The target was a PemK/MazF family toxin of a type II toxin-antitoxin system from Piscibacillus salipiscarius: MKSKSEFDVKRGMILLANLKGLLTSKYGTLKPVLVIQNDKGNKHSPCTIVVVSNGEKDKRGFFVWDFDLVFTIDKKRLQSFIGYILSDELWKIQDTLNQSLISVKQS

The starting binder was a nanobody: EVQLVESGGGLVQPGGSLRLSCAASGSGFRVVSSAWYRQAPGKGRELVAGINRDGSTFYADSVKGRFTISRDNAKNTLYLQMNSLRPEDTAVYYCAFVVRPLSSGDWRLYWGQGTLVTVSS

Folding the sequences together gives this model.
Amino acid sequence: MKSKSEFDVKRGMILLANLKGLLTSKYGTLKPVLVIQNDKGNKHSPCTIVVVSNGEKDKRGFFVWDFDLVFTIDKKRLQSFIGYILSDELWKIQDTLNQSLISVKQS
Amino acid sequence: EVQLVESGGGLVQPGGSLRLSCAASGSGFRVVSSAWYRQAPGKGRELVAGINRDGSTFYADSVKGRFTISRDNAKNTLYLQMNSLRPEDTAVYYCAFVVRPLSSGDWRLYWGQGTLVTVSS
């Protein structure tokens, strides 16, 4: 019987997610994800937006986020709580995502 | 391999208290985080409280101020102190541990079998 978890999903949560079918590699399907969707969207949608980590940490002990792996996922994929990202790190991630998603002509 | 055993559930009157325990056994892994979930009849399993490796905690809005999650790292035991219990807290409570093998490998999630909490007059 599949276990299903209901989360009060909040921006900045780090959760274990089942990414089966979203990754084509031979990697495992359970990965830590960071919720990056605003909380108004999180409250009113069956889906949320996440950034994936391979589970590795940098020398400061923070998860390394793979900004090539940004997904809108069904909340049913969320399996368990891992933690919260620090607010300082969240703004850095937001800035990195803006650079990745917006082509900006440099002067 | 990790095995989780919950205990501490039971029947309690509204306003009462219970303390749940979840003992983890096994070796060859590092606990990344752990959490308590509950499932009321006819509902999905919901996150109640969580605690990560660095000690930071999360609580569902419905239990803030009444429930306290804690752990004993030496015993690999997770606790949930439940105070001011209400009939709507009636559920089967499950613990869950997110672990990483000490060798490289996939992240793993382990569940306990659950302990029933009934809040009724």

The site centred on the target's strand residues Q79 to Y84, together with L16, L30 and P32, and was flanked by the N-terminal segment and loop residues G55, K57 and F63. The binder's framework residues Y37, R45 and L47 met the target around E6, F7, S80 and F81. CDR1 and CDR2 lay along F81 to Y84, while CDR3 reached from Q79 across L16 to G55. Numbering is sequential along each chain, without an antibody scheme. All structures and binding outcomes here were predicted from models of the interface, and none was measured.

The first mutant combined V98S and D106L in CDR3, and came out behind the starting design in the prediction. V98 had packed against the target's L16 and I82, whereas D106 only grazed G28. The mutant could not be placed reliably on the target. A polar serine between two aliphatic side chains was a plausible cause, though the substitutions were not separated.

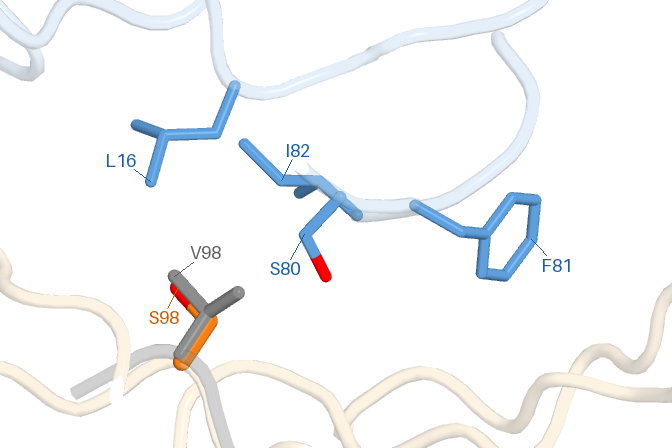
V98S near target L16, F81 and I82, with the mutant laid onto the earlier pose (old side chain gray, new one orange, target residues blue). Here and below, any dashes link polar atoms that lie close in one sampled model; the description keeps to bonds found in a majority of the models.

Pairing V32I in CDR1 with L109F in CDR3 was predicted to weaken binding. V32 had lain at the fringe of the target's I82, and L109 against Q79 and S80. No dependable pose emerged, so it remained unclear which of the larger side chains was responsible.

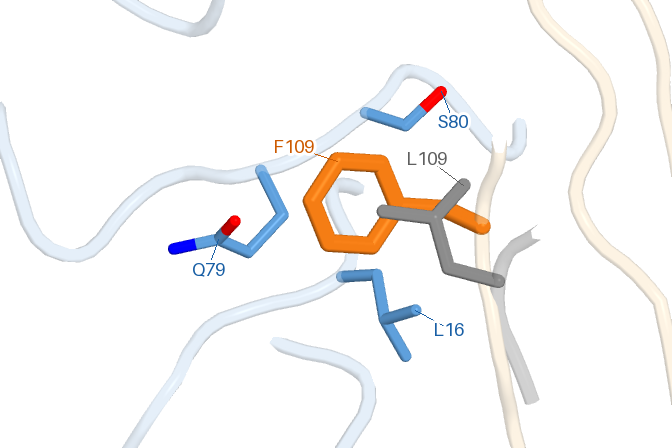
L109F beside target L16, Q79 and S80.

V98Y, made alone in the starting design, was predicted to be harmful. Valine's contacts with the target's L16 and I82 gave way to an uncertain pose, suggesting that a space suited to a small branched side chain could not take a phenol ring.

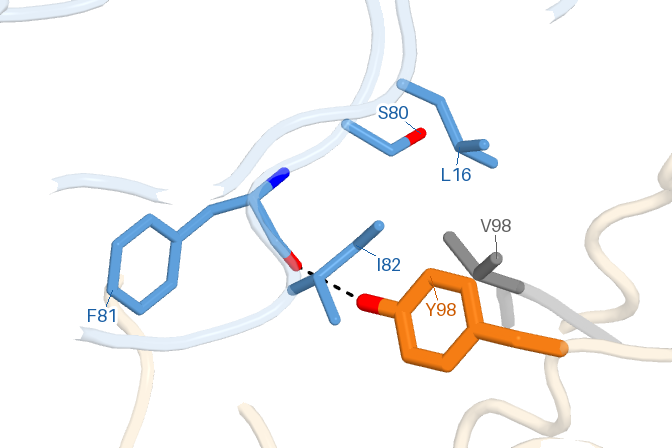
V98Y among target L16, S80, F81 and I82.

With F58Y in CDR2, the predicted effect was positive, and this mutant became the best design so far. The ring stayed against the target's F81 and Y84 but left M13, and the binder's Y37 lost its packing on F7. Tyrosine preserved the aromatic contact while adding a polar tip, but the contacts did not explain the gain.

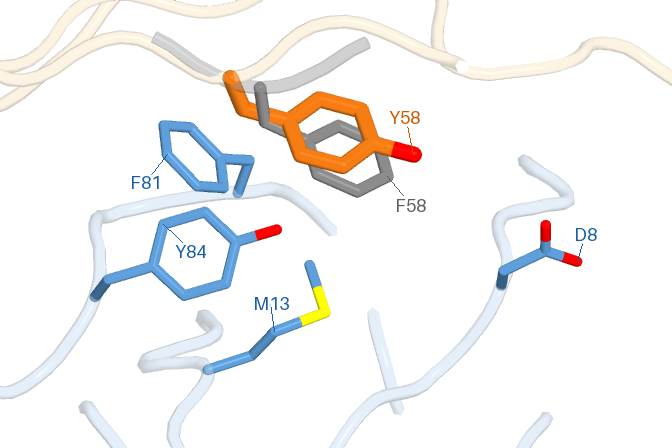
F58Y with target M13, F81 and Y84.

Adding W107F in CDR3 was predicted to strengthen binding greatly, and it was carried forward with Y58. Tryptophan had touched the target's L16, P32, G55, F63 and I82, and phenylalanine kept all but I82. Elsewhere, the binder's Y37 regained F7 and its Y94 picked up M1. The smaller ring may have fitted this largely hydrophobic pocket more comfortably, letting the framework settle against the N-terminal segment.

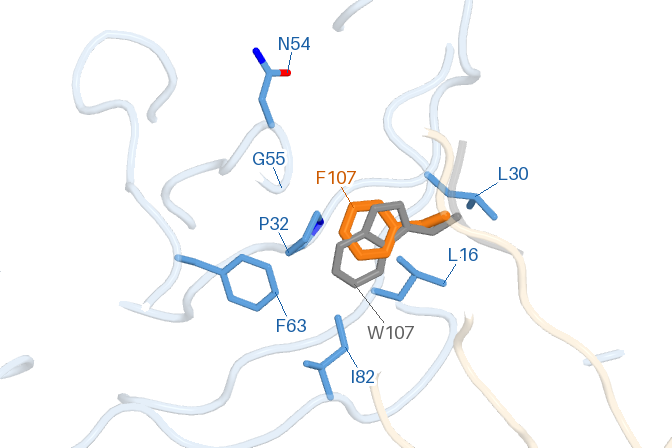
W107F among target L16, P32, G55, F63 and I82.

The CDR2 mutant carrying G50Y and the reversion Y58F came out far behind the best design so far in the prediction. Glycine had scarcely reached the target's F81, whereas Y50 packed on F81 and G83. However, F58 held only Y84, and packing was lost between binder S33 and target I82, Y37 and S5, and L47 and F7. The new ring may have displaced its neighbours, although the reversion could also have contributed.

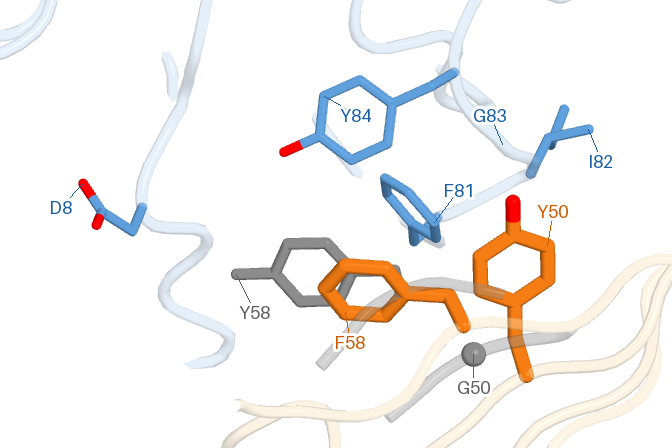
G50Y and Y58F beside target F81, G83 and Y84.

N52R, also in CDR2, was expected to give a weaker binder. Asparagine had only brushed the target's I82, G83 and Y84, and arginine made a hydrogen bond to the Y84 backbone. The binder's D61 moved away from the like-charged target D8, but L47 also lost F7. Perhaps accommodating the long side chain cost more than its bond returned.

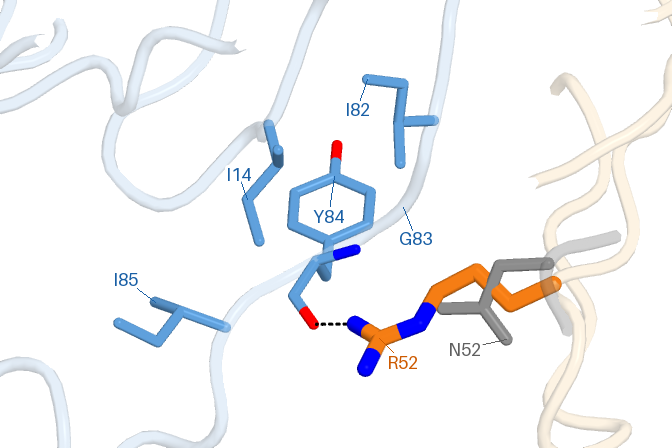
N52R near target I82, G83 and Y84.

For Y58W together with L109Q, the predicted effect was strongly negative. W58 packed on the target's F81 and Y84 as tyrosine had. Q109 kept leucine's contacts with Q79 and S80, hydrogen-bonded to both and reached L16, while the binder's A35 and V98 gained packing on F81 and I82. Against that, Y37 lost its S5 contact and its hydrogen bond to S80, and R45 lost its backbone bond to E6. The new contacts apparently could not make up for a loosened framework.

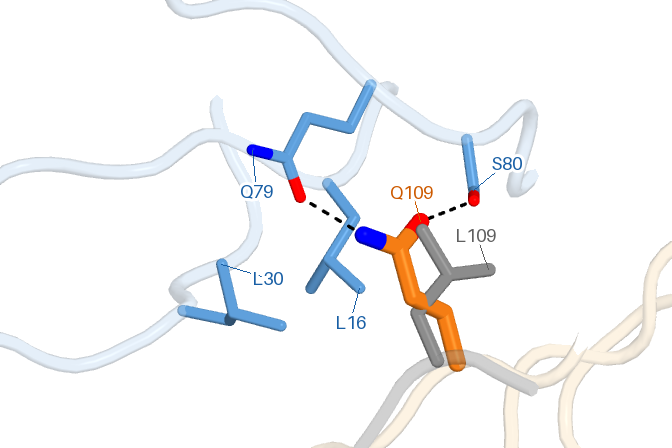
L109Q with target L16, Q79 and S80.

V32M in CDR1 was predicted to be harmful. Valine had made glancing contact with the target's F63 and I82, and methionine merely grazed K57 instead. The D61–D8 like-charge approach disappeared, as did the binder's Y94 packing on M1. The longer side chain seemed to find nothing useful to grip.

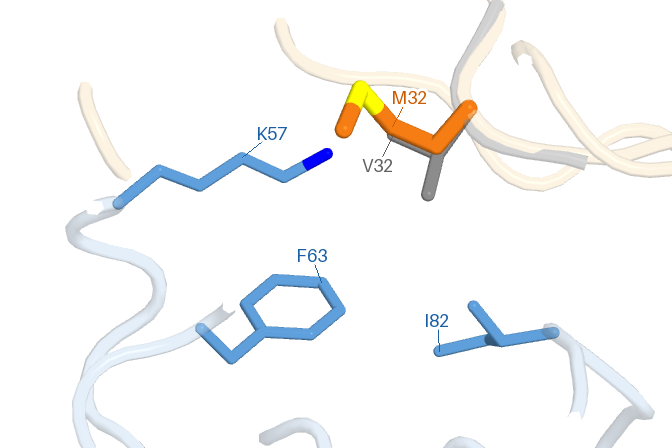
V32M near target K57, F63 and I82.

In CDR3, V99L came out behind in the prediction. Neither side chain touched the target steadily, and the only contact lost was between binder Y94 and target M1. An indirect effect on loop shape was possible, but the contacts said little.

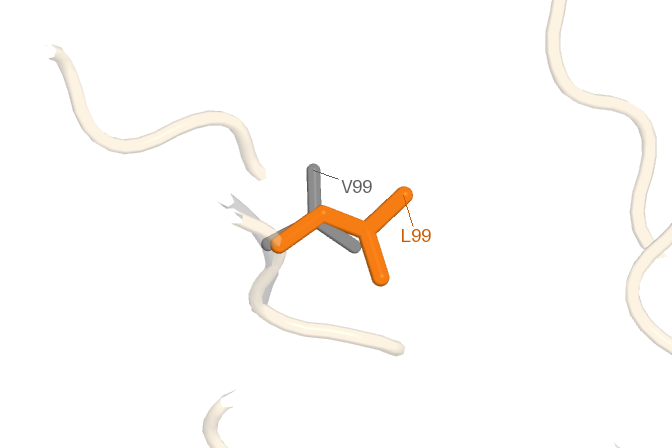
V99L, with no target residue close enough to be drawn.

F107H was expected to make a much weaker binder. Histidine retained the target's L16 and P32 but lost G55 and F63, and a new salt bridge between binder D106 and target K31 did not compensate. A smaller, more polar ring probably filled this hydrophobic pocket poorly.

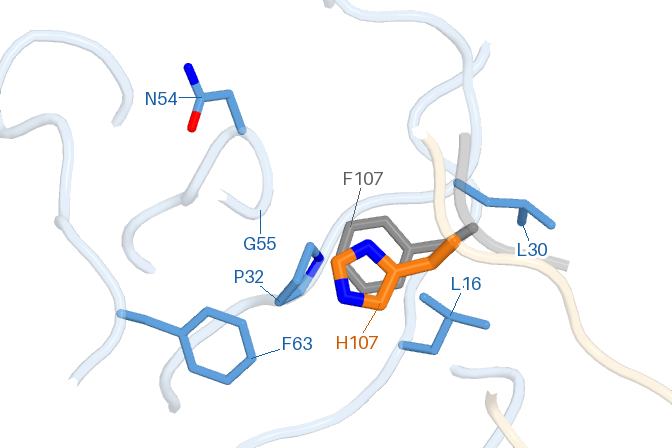
F107H among target L16, P32, G55 and F63.

L109Q on its own was predicted to weaken binding sharply, so the earlier pair's decline did not require Y58W. Glutamine exchanged leucine's packing on the target's Q79 and S80 for hydrogen bonds to them and contact with L16. The binder's R45 gained a backbone bond to K4, but Y37 again lost S5 and its bond to S80. The amide may have competed with Y37 for S80, which a nonpolar leucine would not do.

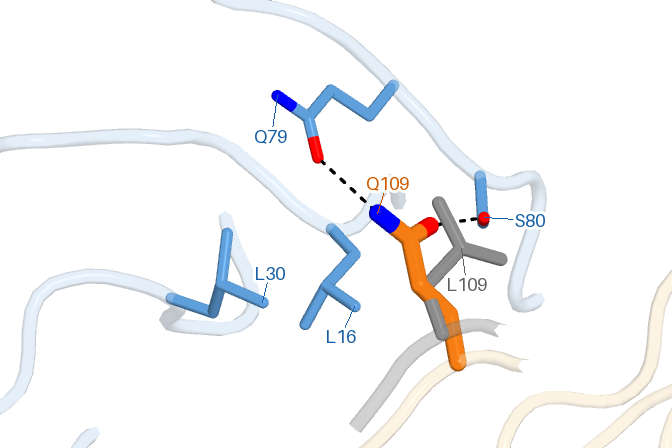
L109Q alone, beside target L16, Q79 and S80.

The combination of R53E in CDR2 and P101D in CDR3 was predicted to be helpful, and joined Y58 and F107 in the best design so far. R53 had made no lasting target contact, whereas E53 formed a salt bridge with the target's K57. Position 101 stayed clear of the target before and after. The binder's N52 also gained a hydrogen bond to the I82 backbone, and V98 gained packing on I82. Charge complementarity was the obvious reading, but neither substitution was tested alone.

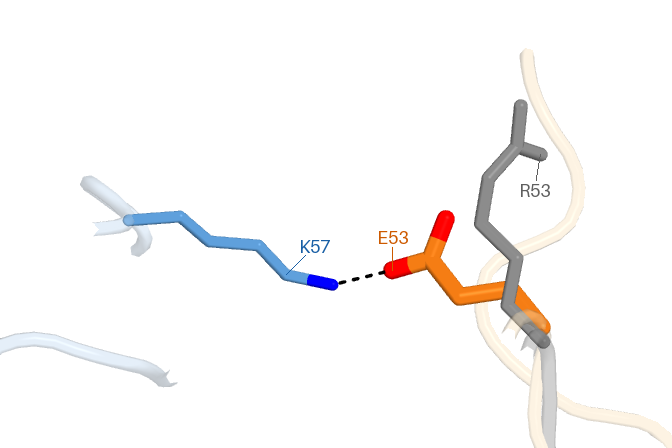
R53E with target K57.

R100D in CDR3 had a large negative predicted effect. Arginine had packed on the target's G55 and hydrogen-bonded to its backbone. Aspartate made no stable contact, and the bond from binder Q39 to target S3 went too. Aspartate is short and cannot donate a hydrogen bond to a carbonyl, and its charge may have been unwelcome near the target's E56.

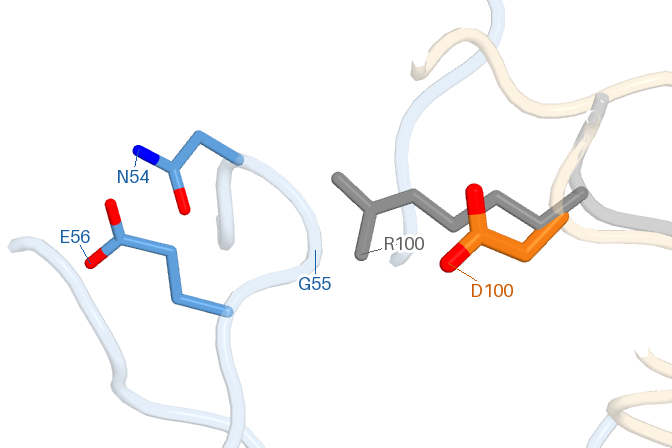
R100D near target N54, G55 and E56.

S33K in CDR1, combined with V98M, came out far behind in the prediction. S33 had bonded to the target's F81 backbone and packed on I82, while V98 lay against L16 and I82. The mutant had no convincing pose. Both longer side chains could have crowded the strand, and the blame could not be divided.

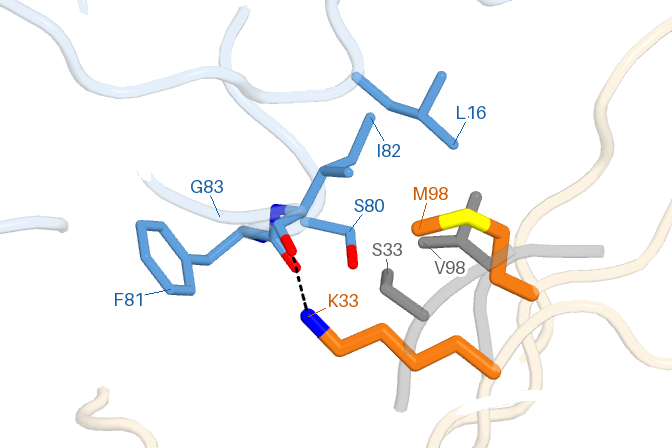
V98M and S33K around target L16, F81 and I82.

G50Y with D106N was predicted to be very harmful. Y50 again replaced glycine's marginal contact with packing on the target's F81 and G83, and N106 reached Y27, where aspartate had held nothing steadily. The binder's S33 lost I82, and Q39 and R45 lost their bonds to S3. Both mutants containing Y50 thus lost the same S33 contact, which pointed to crowding, although G50Y was never isolated.

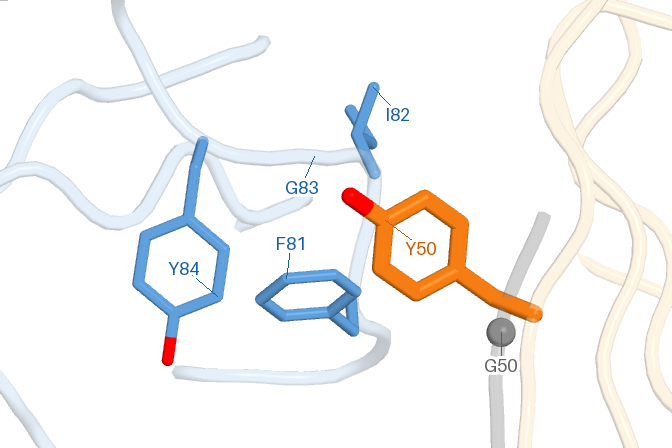
G50Y beside target F81, I82 and G83.

F107V was expected to give a far weaker binder. Phenylalanine had by then contacted the target's L16, L30, P32, G55 and F63, and with valine the pose was no longer well defined. Hydrophobicity alone seemed insufficient without the reach and flat face of the ring.

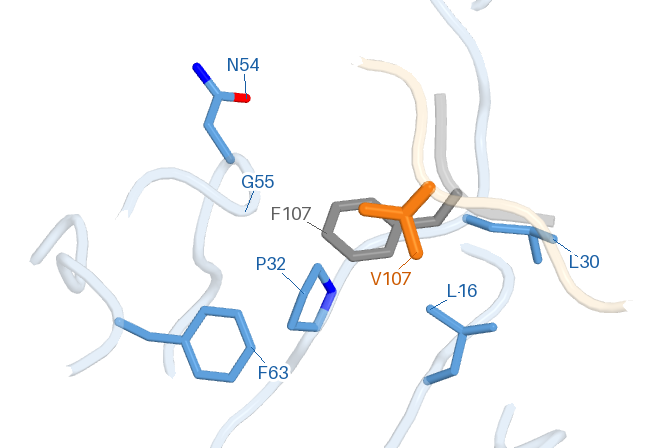
F107V among target L16, L30, P32, G55 and F63.

The best design overall carried R53E, F58Y, P101D and W107F, had a confidently modelled interface, and was predicted to bind much more strongly than the start: EVQLVESGGGLVQPGGSLRLSCAASGSGFRVVSSAWYRQAPGKGRELVAGINEDGSTYYADSVKGRFTISRDNAKNTLYLQMNSLRPEDTAVYYCAFVVRDLSSGDFRLYWGQGTLVTVSS

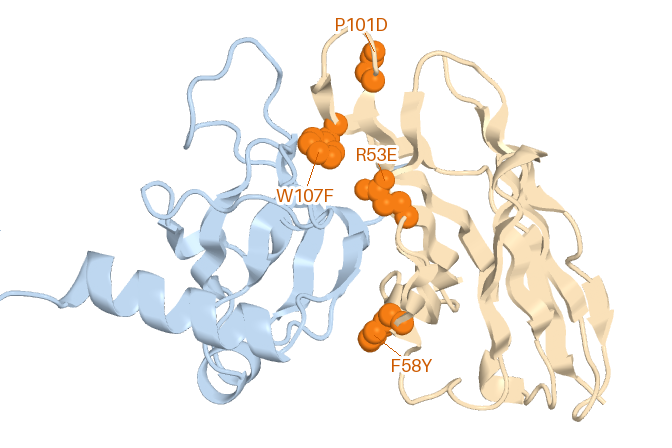
The whole final complex, with the target pale blue, the binder pale orange and the side chains that differ from the start as orange spheres.

For this target, the predictions favored a medium-sized nonpolar ring at binder position 107, in the pocket formed by target L16, L30, P32, G55 and F63. Phenylalanine did much better there than tryptophan, histidine or valine. Along the target's Q79 to Y84 strand, they favored a compact valine at 98, leucine at 109 and tyrosine at 58, with the small S33 and N52 bonding to the backbone. R100 supplied a long hydrogen-bond donor to target G55, and an acid at 53 suited target K57, though its benefit was seen only alongside D101. The framework's Y37, Q39, R45, L47 and W111 held the target's N-terminal segment, with Y37 also bonding to S80 and F81.

The predictions argued against glutamine at 109, aspartate at 100, and extra bulk at 32, 52, 98 and 99. Larger residues at 33 and 50 were also suspect, on evidence from paired substitutions only. Above all, they disfavored gaining a local contact at the expense of the framework's hold on the target.